Q: What is the target, and where does the binder sit on it?

A: It is a transcriptional regulator from Streptomycetaceae. The modelled site is a mostly helical surface that mixes nonpolar patches with charged side chains.

Q: Here is the target sequence: MPYDDSGWRNFGRLGANRSPENVRGGQALGAAMEEALSRQIREGGIRSPVTTNRGLNARLNYLDSDAGRQAMADAGIDVTPRTMKKWFDGTQQPLPANKEKIDTAYWNLRTERFLNNLGAFKQHLNNRGRGTSIEIHPINQDLVDEPARRRNLMGEQAHRFLPNVRYIWDDAVDAMREGDSEKLEEIWDDVIADLDSDWGAYTYVSYVGLGA

The starting binder is this nanobody, numbered sequentially rather than by an antibody scheme: DVQLVESGGGLVQPGGSLRLSCAASGFISSIAAMGWFRQAPGKEREFIGAINLLSGKVYYAVSEKGRFTISRDNSKNTLYLQMNSLRPEDTAVYYCAAGTSFFAPLDDPGEYDYWGQGTLVTVSS

Structure prediction before any mutation:
């Protein structure tokens, strides 16, 4: 399919000028999920710094596999098999530069495994059936041509907060995984359809955030 | 930190084919998209196509007419550009780029955080 730039660069029928901070709501939801996914990967990982014995050994234990060895090589570790064995046996410490590469290998492999199976991310967003909250900021009205500008969308009173949004997350994560931007916009339209009579003004947004 | 290294450029006759490679290394978990651009002498940098690394979907510039194919290896560390039916107007420096967001506009070079050094492709009889 050819590249389609019809989304974020050509803001909606409300006359918004092209602005990089104003995008289609489904694209913003996707970006918010991307940030939440990155946070889950980071926060669920090894917290101890690689410069400590605990942090180093935890990472080496995680990397103790063929995939781990490949991740270490991909991160630029180039040592003899004997030196590698000494690191894993604990009889020799890696130099600081190699500790940094071990840290890189760890995060590279952890991220790859997480992205290969987004089930944990779905569980996180579904939150045992309680869902995840969504914060919505409308189009910045200062960037809208005056005939289409809307005073009720100016300021913080136009921000929307949807507590405990449920039922959409499996489909939303699948759409993100598959790059299905049309599905994300359909999901977004369903999410905002329950807002007040001005819900159509939220088909384009300046910000979407996901809350715990 | 991510490093990108292109290879495979060179001299080729009109009608010929060439395959470019872009090897990514370093903190590759930070990259979410990879793309190919080119720049002919005296011209602006031109988007060729890109891949979203989560979905595996490939996107081509609207002006691209099906002669170029983007693919990657199973490790996701190397991006390829297969160029067929090459013409003299394809002469350019070809650049690999990587960005950190799955949702950034793929045709905007300003949305790419990492760039290779470029590899020269010359199409001449």
């Amino acid at each position: 399919m050819p590249y389609d730039d019809s989304g974020w660069r050509n803001f909606g029928r409300l006359g918004a000028n092209r602005s990089p901070e104003n995008v289609r709501g489904g694209q913003a939801l996707g970006a918010a999920m991307e940030e939440a996914l990155s946070r889950q990967i980071r926060e669920g990982g090894i917290r101890s710094p690689v410069t400590t014995n605990r942090g180093l050994n935890a990472r080496l234990n995680y990397l103790d596999s063929d995939a781990g060895r490949q991740a270490m090589a991909d991160a630029g570790i180039d040592v003899t098999p004997r030196t590698m064995k000494k690191w894993f046996d604990g009889t020799q410490q890696p130099l600081p530069a190699n500790k940094e590469k071990i840290d890189t290998a760890y995060w590279n492999l952890r991220t790859e495994r997480f992205l290969n199976n987004l089930g944990a991310f779905k569980q996180h967003l579904n939150n045992r059936g309680r869902g995840t909250s969504i914060e919505i900021h409308p189009i910045n009205q200062d960037l809208v041509d005056e005939p289409a500008r809307r005073r009720n969308l100016m300021g913080e009173q136009a921000h929307r907060f949807l507590p405990n949004v449920r039922y959409i997350w499996d489909d939303a994560v699948d759409a993100m995984r598959e790059g299905d931007s049309e599905k994300l916009e359909e999901i977004w339209d369903d999410v905002i359809a329950d807002l007040d009579s001005d819900w159509g003004a939220y088909t384009y947004v300046s910000y979407v955030g996901l809350g715990a | 930190d991510v490093q990108l290294v292109e290879s495979g450029g060179g001299l080729v006759q009109p009608g010929g084919s060439l395959r470019l490679s872009c090897a990514a290394s370093g903190f590759i978990s930070s990259i979410a998209a990879m793309g190919w651009f080119r720049q002919a002498p005296g011209k602006e940098r031109e988007f060729i196509g890109a891949i979203n690394l989560l979905s595996g979907k490939v996107y081509y510039a609207v002006s691209e007419k099906g002669r170029f194919t983007i693919s990657r290896d199973n490790s996701k560390n190397t991006l390829y550009l297969q160029m067929n039916s090459l013409r003299p107007e394809d002469t350019a420096v070809y650049y690999c780029a990587a960005g950190t967001s799955f949702f950034a506009p793929l045709d905007d070079p300003g949305e790419y955080d990492y760039w290779g050094q470029g590899t020269l492709v010359t199409v001449s009889s």

What kind of evidence is there for its variants?

A: All structures and binding outcomes here are computed predictions, with nothing measured experimentally. Each candidate is compared with the parent, the best design up to that point.

Q: What does S55N in the binder's CDR2 do?

A: It is predicted to impair binding severely. Ser55 rests against target Glu178, and with asparagine the nanobody has no reliable placement. The larger amide may not fit there.

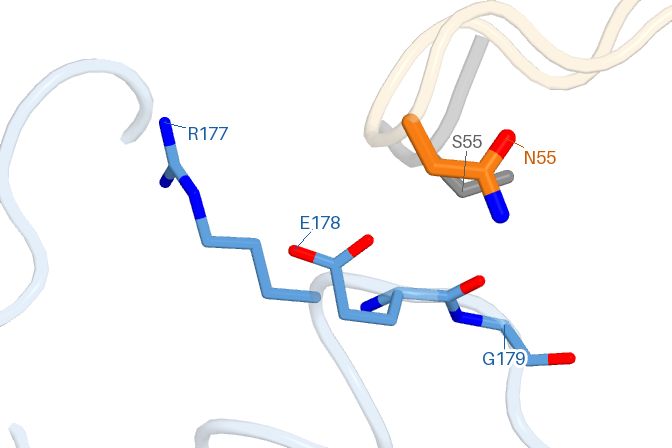
S55N near target Arg177, Glu178 and Gly179, with the old side chain gray, the new one orange and target residues blue. These views use one predicted model apiece and draw its polar contacts as dashes; the description keeps to bonds found in a majority of the models.

Q: How about S29A in CDR1 with G110D in CDR3?

A: This candidate is predicted to bind more tightly and becomes the parent. Ala29 gives up serine's side-chain hydrogen bond to target Asn108 but keeps the backbone one and still lies against Asn108 and Thr111, so the hydroxyl seems dispensable. Binder position 110 has no lasting target contact before or after, while binder Leu54 gains a backbone hydrogen bond to target Arg177. Neither swap can be credited alone.

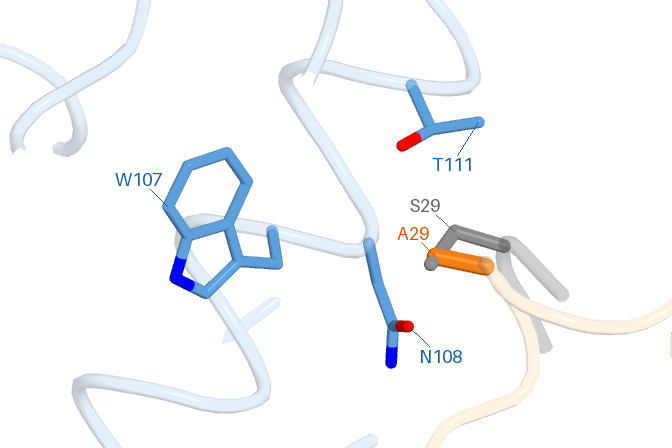
S29A beside target Trp107, Asn108 and Thr111.

Q: And I28S together with F102H?

A: Predicted binding is far weaker, with no dependable pose. In the parent, Ile28 of CDR1 touches target Asn108 and Phe102 of CDR3 touches target Glu34, each also hydrogen bonding through its backbone. Smaller, more polar side chains may support those loops poorly, though either swap could be responsible.

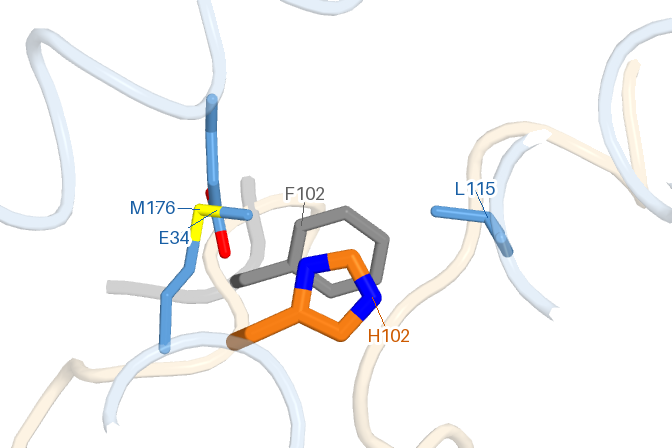
F102H with target Glu34, Leu115 and Met176.

Q: What happens with G26Y in CDR1?

A: The swap is predicted to impair binding greatly. Gly26 makes a backbone hydrogen bond to target Asn108, whereas the tyrosine variant cannot be placed with confidence. The loop may need glycine's small size or its backbone freedom.

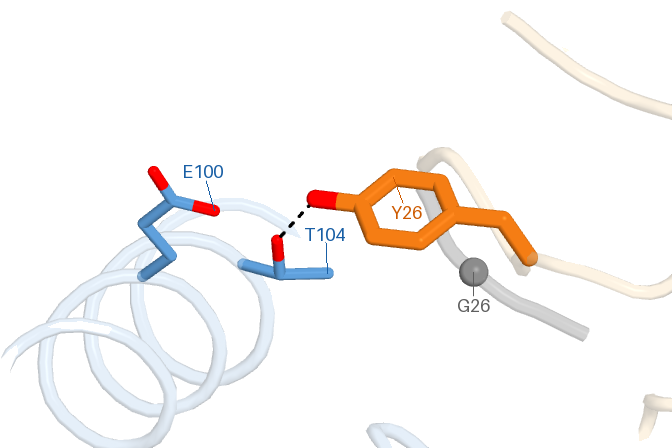
G26Y near target Glu100 and Thr104.

Q: What if CDR2 takes both S55W and K57R?

A: That candidate is predicted to bind much more weakly. The parent meets target Glu178 through Ser55 packing and a hydrogen bond from Lys57 to its backbone, and the variant finds no convincing arrangement. Crowding by tryptophan would agree with the asparagine result, but arginine may contribute.

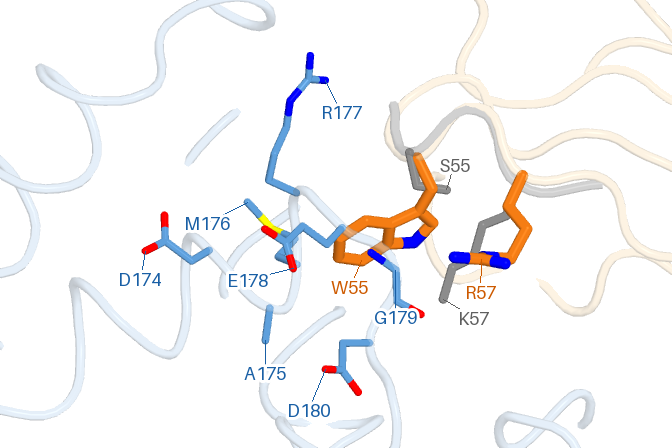
S55W and K57R laid onto the parent's pose, by target residues Asp174 through Asp180.

Q: How does F27I with T100W fare?

A: The pair is predicted to impair binding heavily, leaving the pose uncertain. Phe27 in CDR1 lies against target Thr104 and Trp107, while Thr100 in CDR3 only grazes target Glu34. Losing a flat aromatic ring, adding bulk to CDR3, or both could explain it.

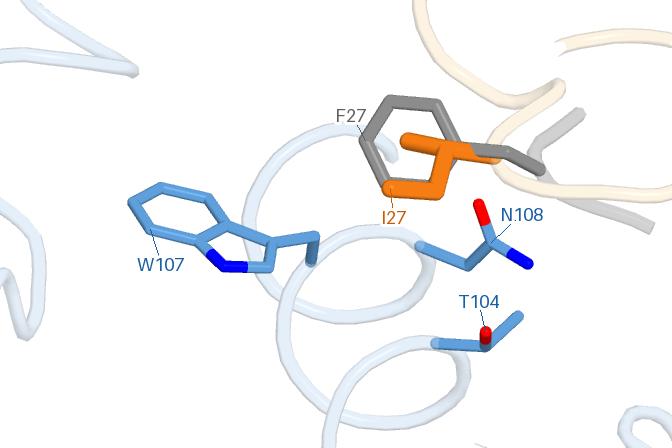
F27I beside target Thr104, Trp107 and Asn108.

Q: And K57R paired with F103Y?

A: Much weaker binding is predicted, without a trustworthy pose. Lys57 bonds to the target's Glu178 backbone, and Phe103 of CDR3 nestles among target Gly30, Ala31, Glu34, Met176 and Leu184. An added hydroxyl may suit that largely nonpolar pocket badly, but the arginine swap cannot be ruled out.

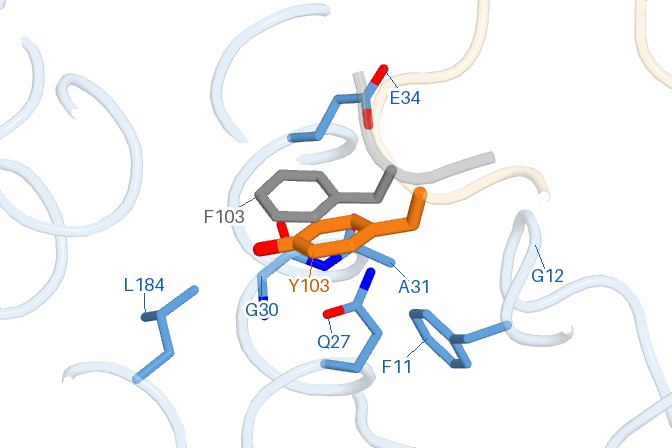
F103Y laid onto the parent's pose, among target residues including Gly30, Ala31, Glu34 and Leu184.

Q: What about L54K in CDR2?

A: It is predicted to bind far more weakly. Leu54 sits against target Leu115, Met176 and Arg177, and no reliable pose remains with lysine. A positive charge is probably unwelcome on a greasy patch next to an arginine.

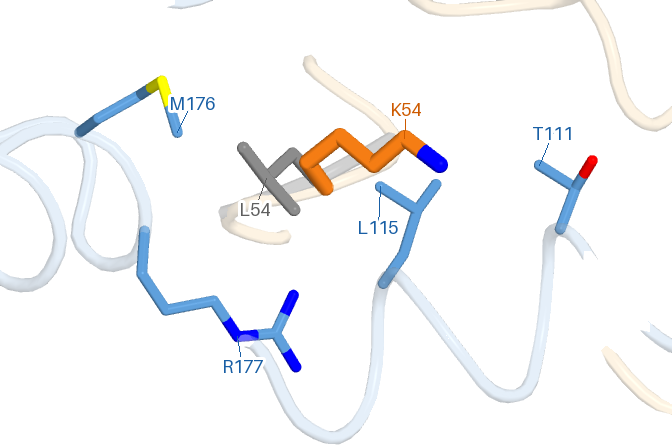
L54K laid onto the parent's pose, with target Thr111, Leu115, Met176 and Arg177.

Q: What does T100E do in CDR3?

A: This swap is predicted to improve binding and is carried forward. Glu100 only brushes target Glu34, as threonine does. The pose shifts, and binder Leu54 loses its backbone hydrogen bond to target Arg177. These contacts do not explain the gain.

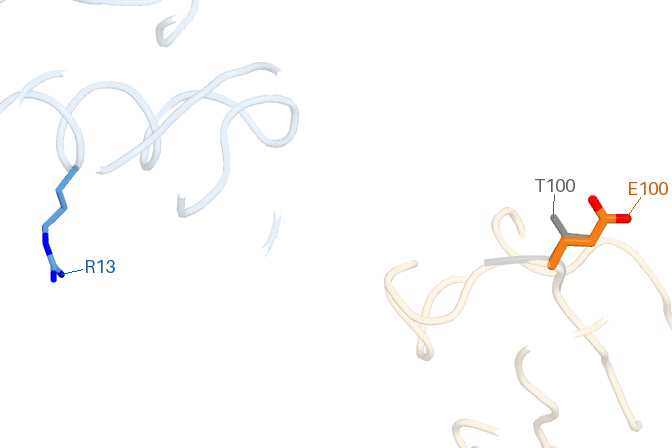
T100E with target Arg13.

Q: How does K57F compare with that parent?

A: It is predicted to impair binding sharply. Lys57 now touches target Gly179 and hydrogen bonds to its backbone. A phenyl ring cannot donate that bond, which may be why the variant has no settled placement.

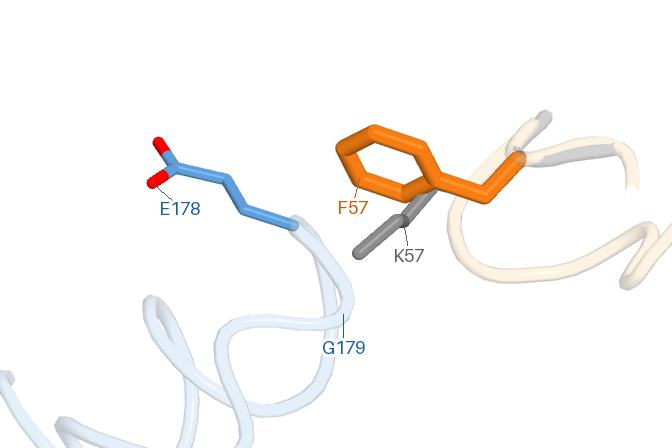
K57F laid onto the parent's pose, near target Glu178 and Gly179.

Q: And N52R, also in CDR2?

A: Predicted binding is about the same, so the parent stays. Asn52 has no persistent contact, whereas Arg52 reaches target Gly179 in a shifted pose. Binder Lys57 trades its Gly179 contacts for a salt bridge with target Glu178. Binder Ser55 gains packing against target Arg177 and binder Asn77 hydrogen bonds to target Asp74, but binder Phe27 leaves target Thr104. The gains and losses appear to cancel.

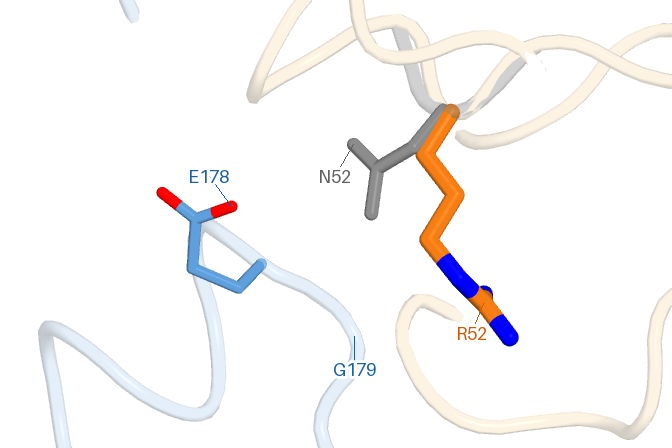
N52R near target Glu178 and Gly179, with the old binder laid onto the new pose.

Q: What comes of S55Q with F103E?

A: This candidate is predicted to bind much more weakly and lacks a credible pose. Glutamine enlarges the residue beside target Glu178, and glutamate puts a negative charge where Phe103 meets target Met176, Leu184 and the acidic Glu34. Either could plausibly do harm.

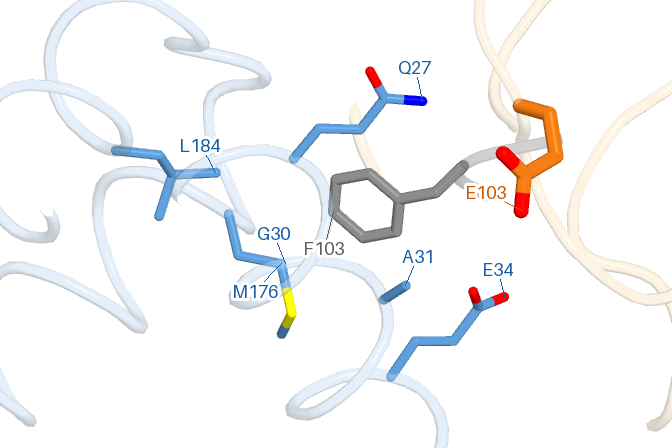
F103E laid onto the parent's pose, with target Gln27, Gly30, Ala31, Glu34, Met176 and Leu184.

Q: And S101H with F103D, both in CDR3?

A: Together they are predicted to impair binding severely, and no clear pose emerges. Ser101 hydrogen bonds to target Glu34, a contact the bulkier histidine may not reproduce. Aspartate would probably leave the Phe103 pocket underfilled and repel Glu34, though the two effects cannot be separated.

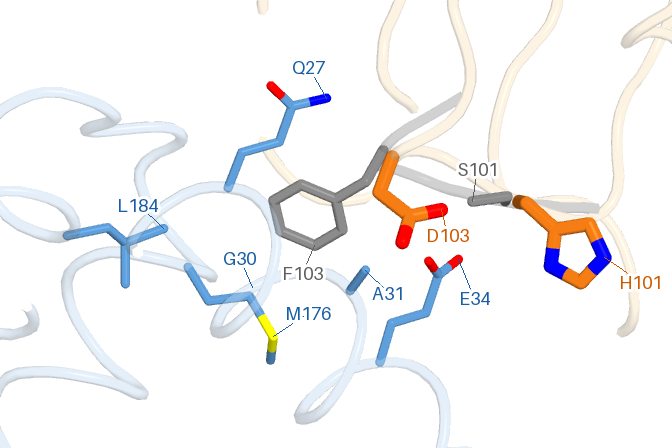
F103D and S101H laid onto the parent's pose, near target residues including Glu34, Met176 and Leu184.

Q: What does F27A do by itself?

A: Binding is predicted to be far weaker, with the nanobody's position left in doubt. A methyl group is unlikely to cover target Thr104 and Trp107 as the ring does. This single swap suggests that Phe27 matters, consistent with the earlier isoleucine candidate.

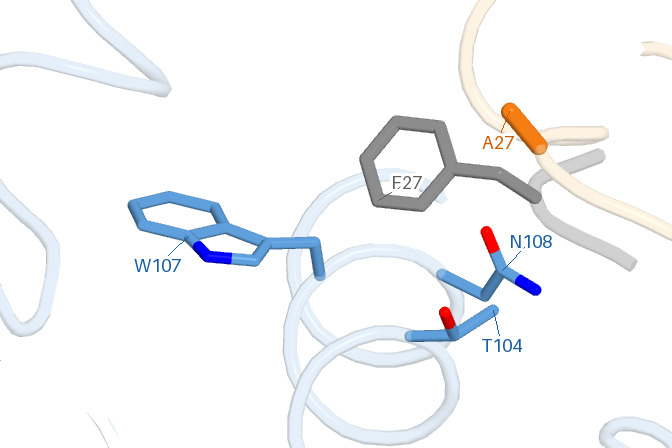
F27A beside target Thr104, Trp107 and Asn108.

Q: And I28Q, next door?

A: It is predicted to impair binding greatly. Ile28 lies against target Asn108 and bonds to it through the backbone, while glutamine yields no dependable pose. Both polar replacements, here and in the earlier pair, hint that a hydrophobic side chain holds this part of CDR1 in shape.

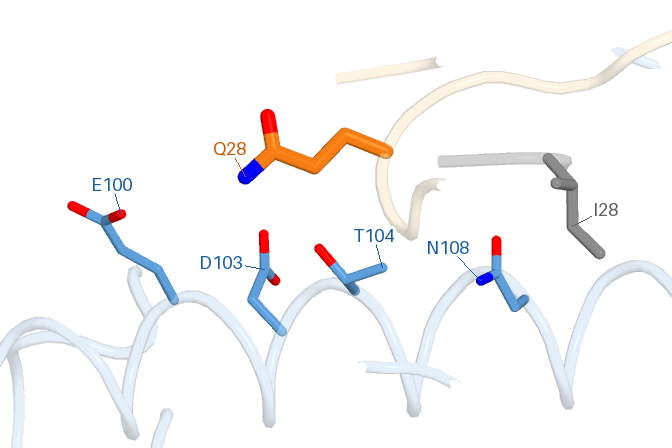
I28Q laid onto the parent's pose, with target Glu100, Asp103, Thr104 and Asn108.

Q: What about V58T in CDR2?

A: The candidate is predicted to bind more tightly and becomes the parent. Neither valine nor threonine keeps contact with the target, but the pose shifts and binder Leu54 regains its backbone hydrogen bond to target Arg177. Threonine is similar in shape and more polar, so it may act indirectly on how the loop sits.

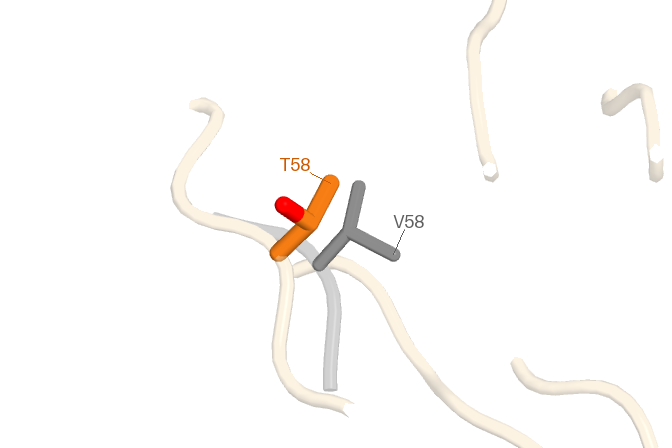
V58T, with no target residue close enough to be drawn.

Q: How does A29N fare in CDR1?

A: Far weaker binding is predicted. Ala29 fits against target Asn108 and Thr111, with a backbone hydrogen bond to Asn108, and the asparagine variant cannot be placed reliably. Since serine and alanine are both accommodated, space is probably limited.

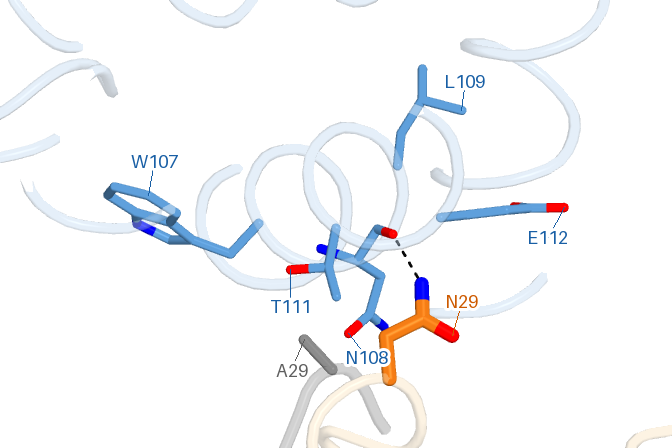
A29N near target Trp107, Asn108, Leu109, Thr111 and Glu112.

Q: And L54S?

A: That swap is predicted to impair binding heavily, leaving no convincing pose. Serine could in principle keep the backbone bond to target Arg177, but it offers little to Leu115 and Met176. Taken with the lysine result, this points to a need for nonpolar bulk.

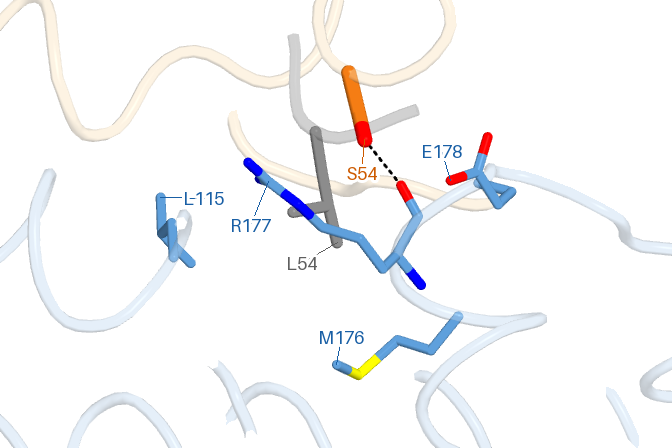
L54S with target Leu115, Met176, Arg177 and Glu178.

Q: Which design ranks highest overall?

A: The one carrying S29A, V58T, T100E and G110D. It is predicted to bind much more tightly than the start, with moderate confidence in its modelled interface.

Its sequence is: DVQLVESGGGLVQPGGSLRLSCAASGFIASIAAMGWFRQAPGKEREFIGAINLLSGKTYYAVSEKGRFTISRDNSKNTLYLQMNSLRPEDTAVYYCAAGESFFAPLDDPDEYDYWGQGTLVTVSS

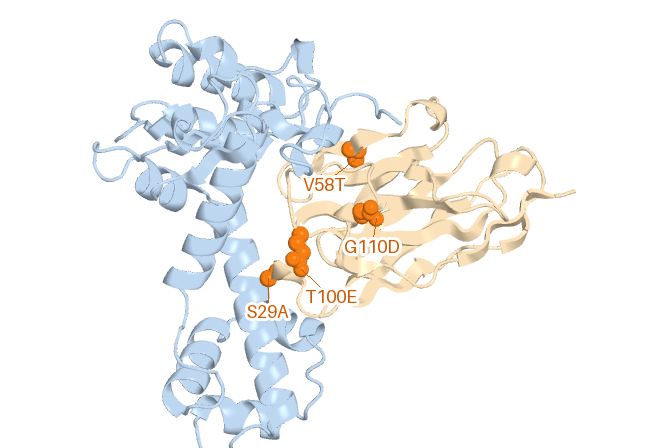
The whole final complex, with the target pale blue, the binder pale orange and side chains that differ from the start as orange spheres.

Q: So what does this target want from a binder?

A: In CDR1, the predictions favor backbone hydrogen bonds to target Asn108, with glycine at 26, hydrophobic isoleucine at 28 and a small residue at 29, plus aromatic Phe27 against target Trp107. In CDR2, they favor nonpolar Leu54 on target Leu115 and Met176, small Ser55 beside target Glu178, and Lys57 donating a hydrogen bond to the target backbone.

In CDR3, the favored design holds target Glu34 with Ser101 and Phe102 and fills the neighboring pocket with Phe103, although evidence for these three comes from paired swaps. Binder Asp107 forms a salt bridge with target Arg9, and binder Tyr59 and Leu106 lie against target Trp8, but no swap probes them.

The predictions argue against enlarging the small contact residues, or shrinking the hydrophobic ones or making them polar. They leave more room for change where contact is slight or absent, as at binder Thr58 and Glu100.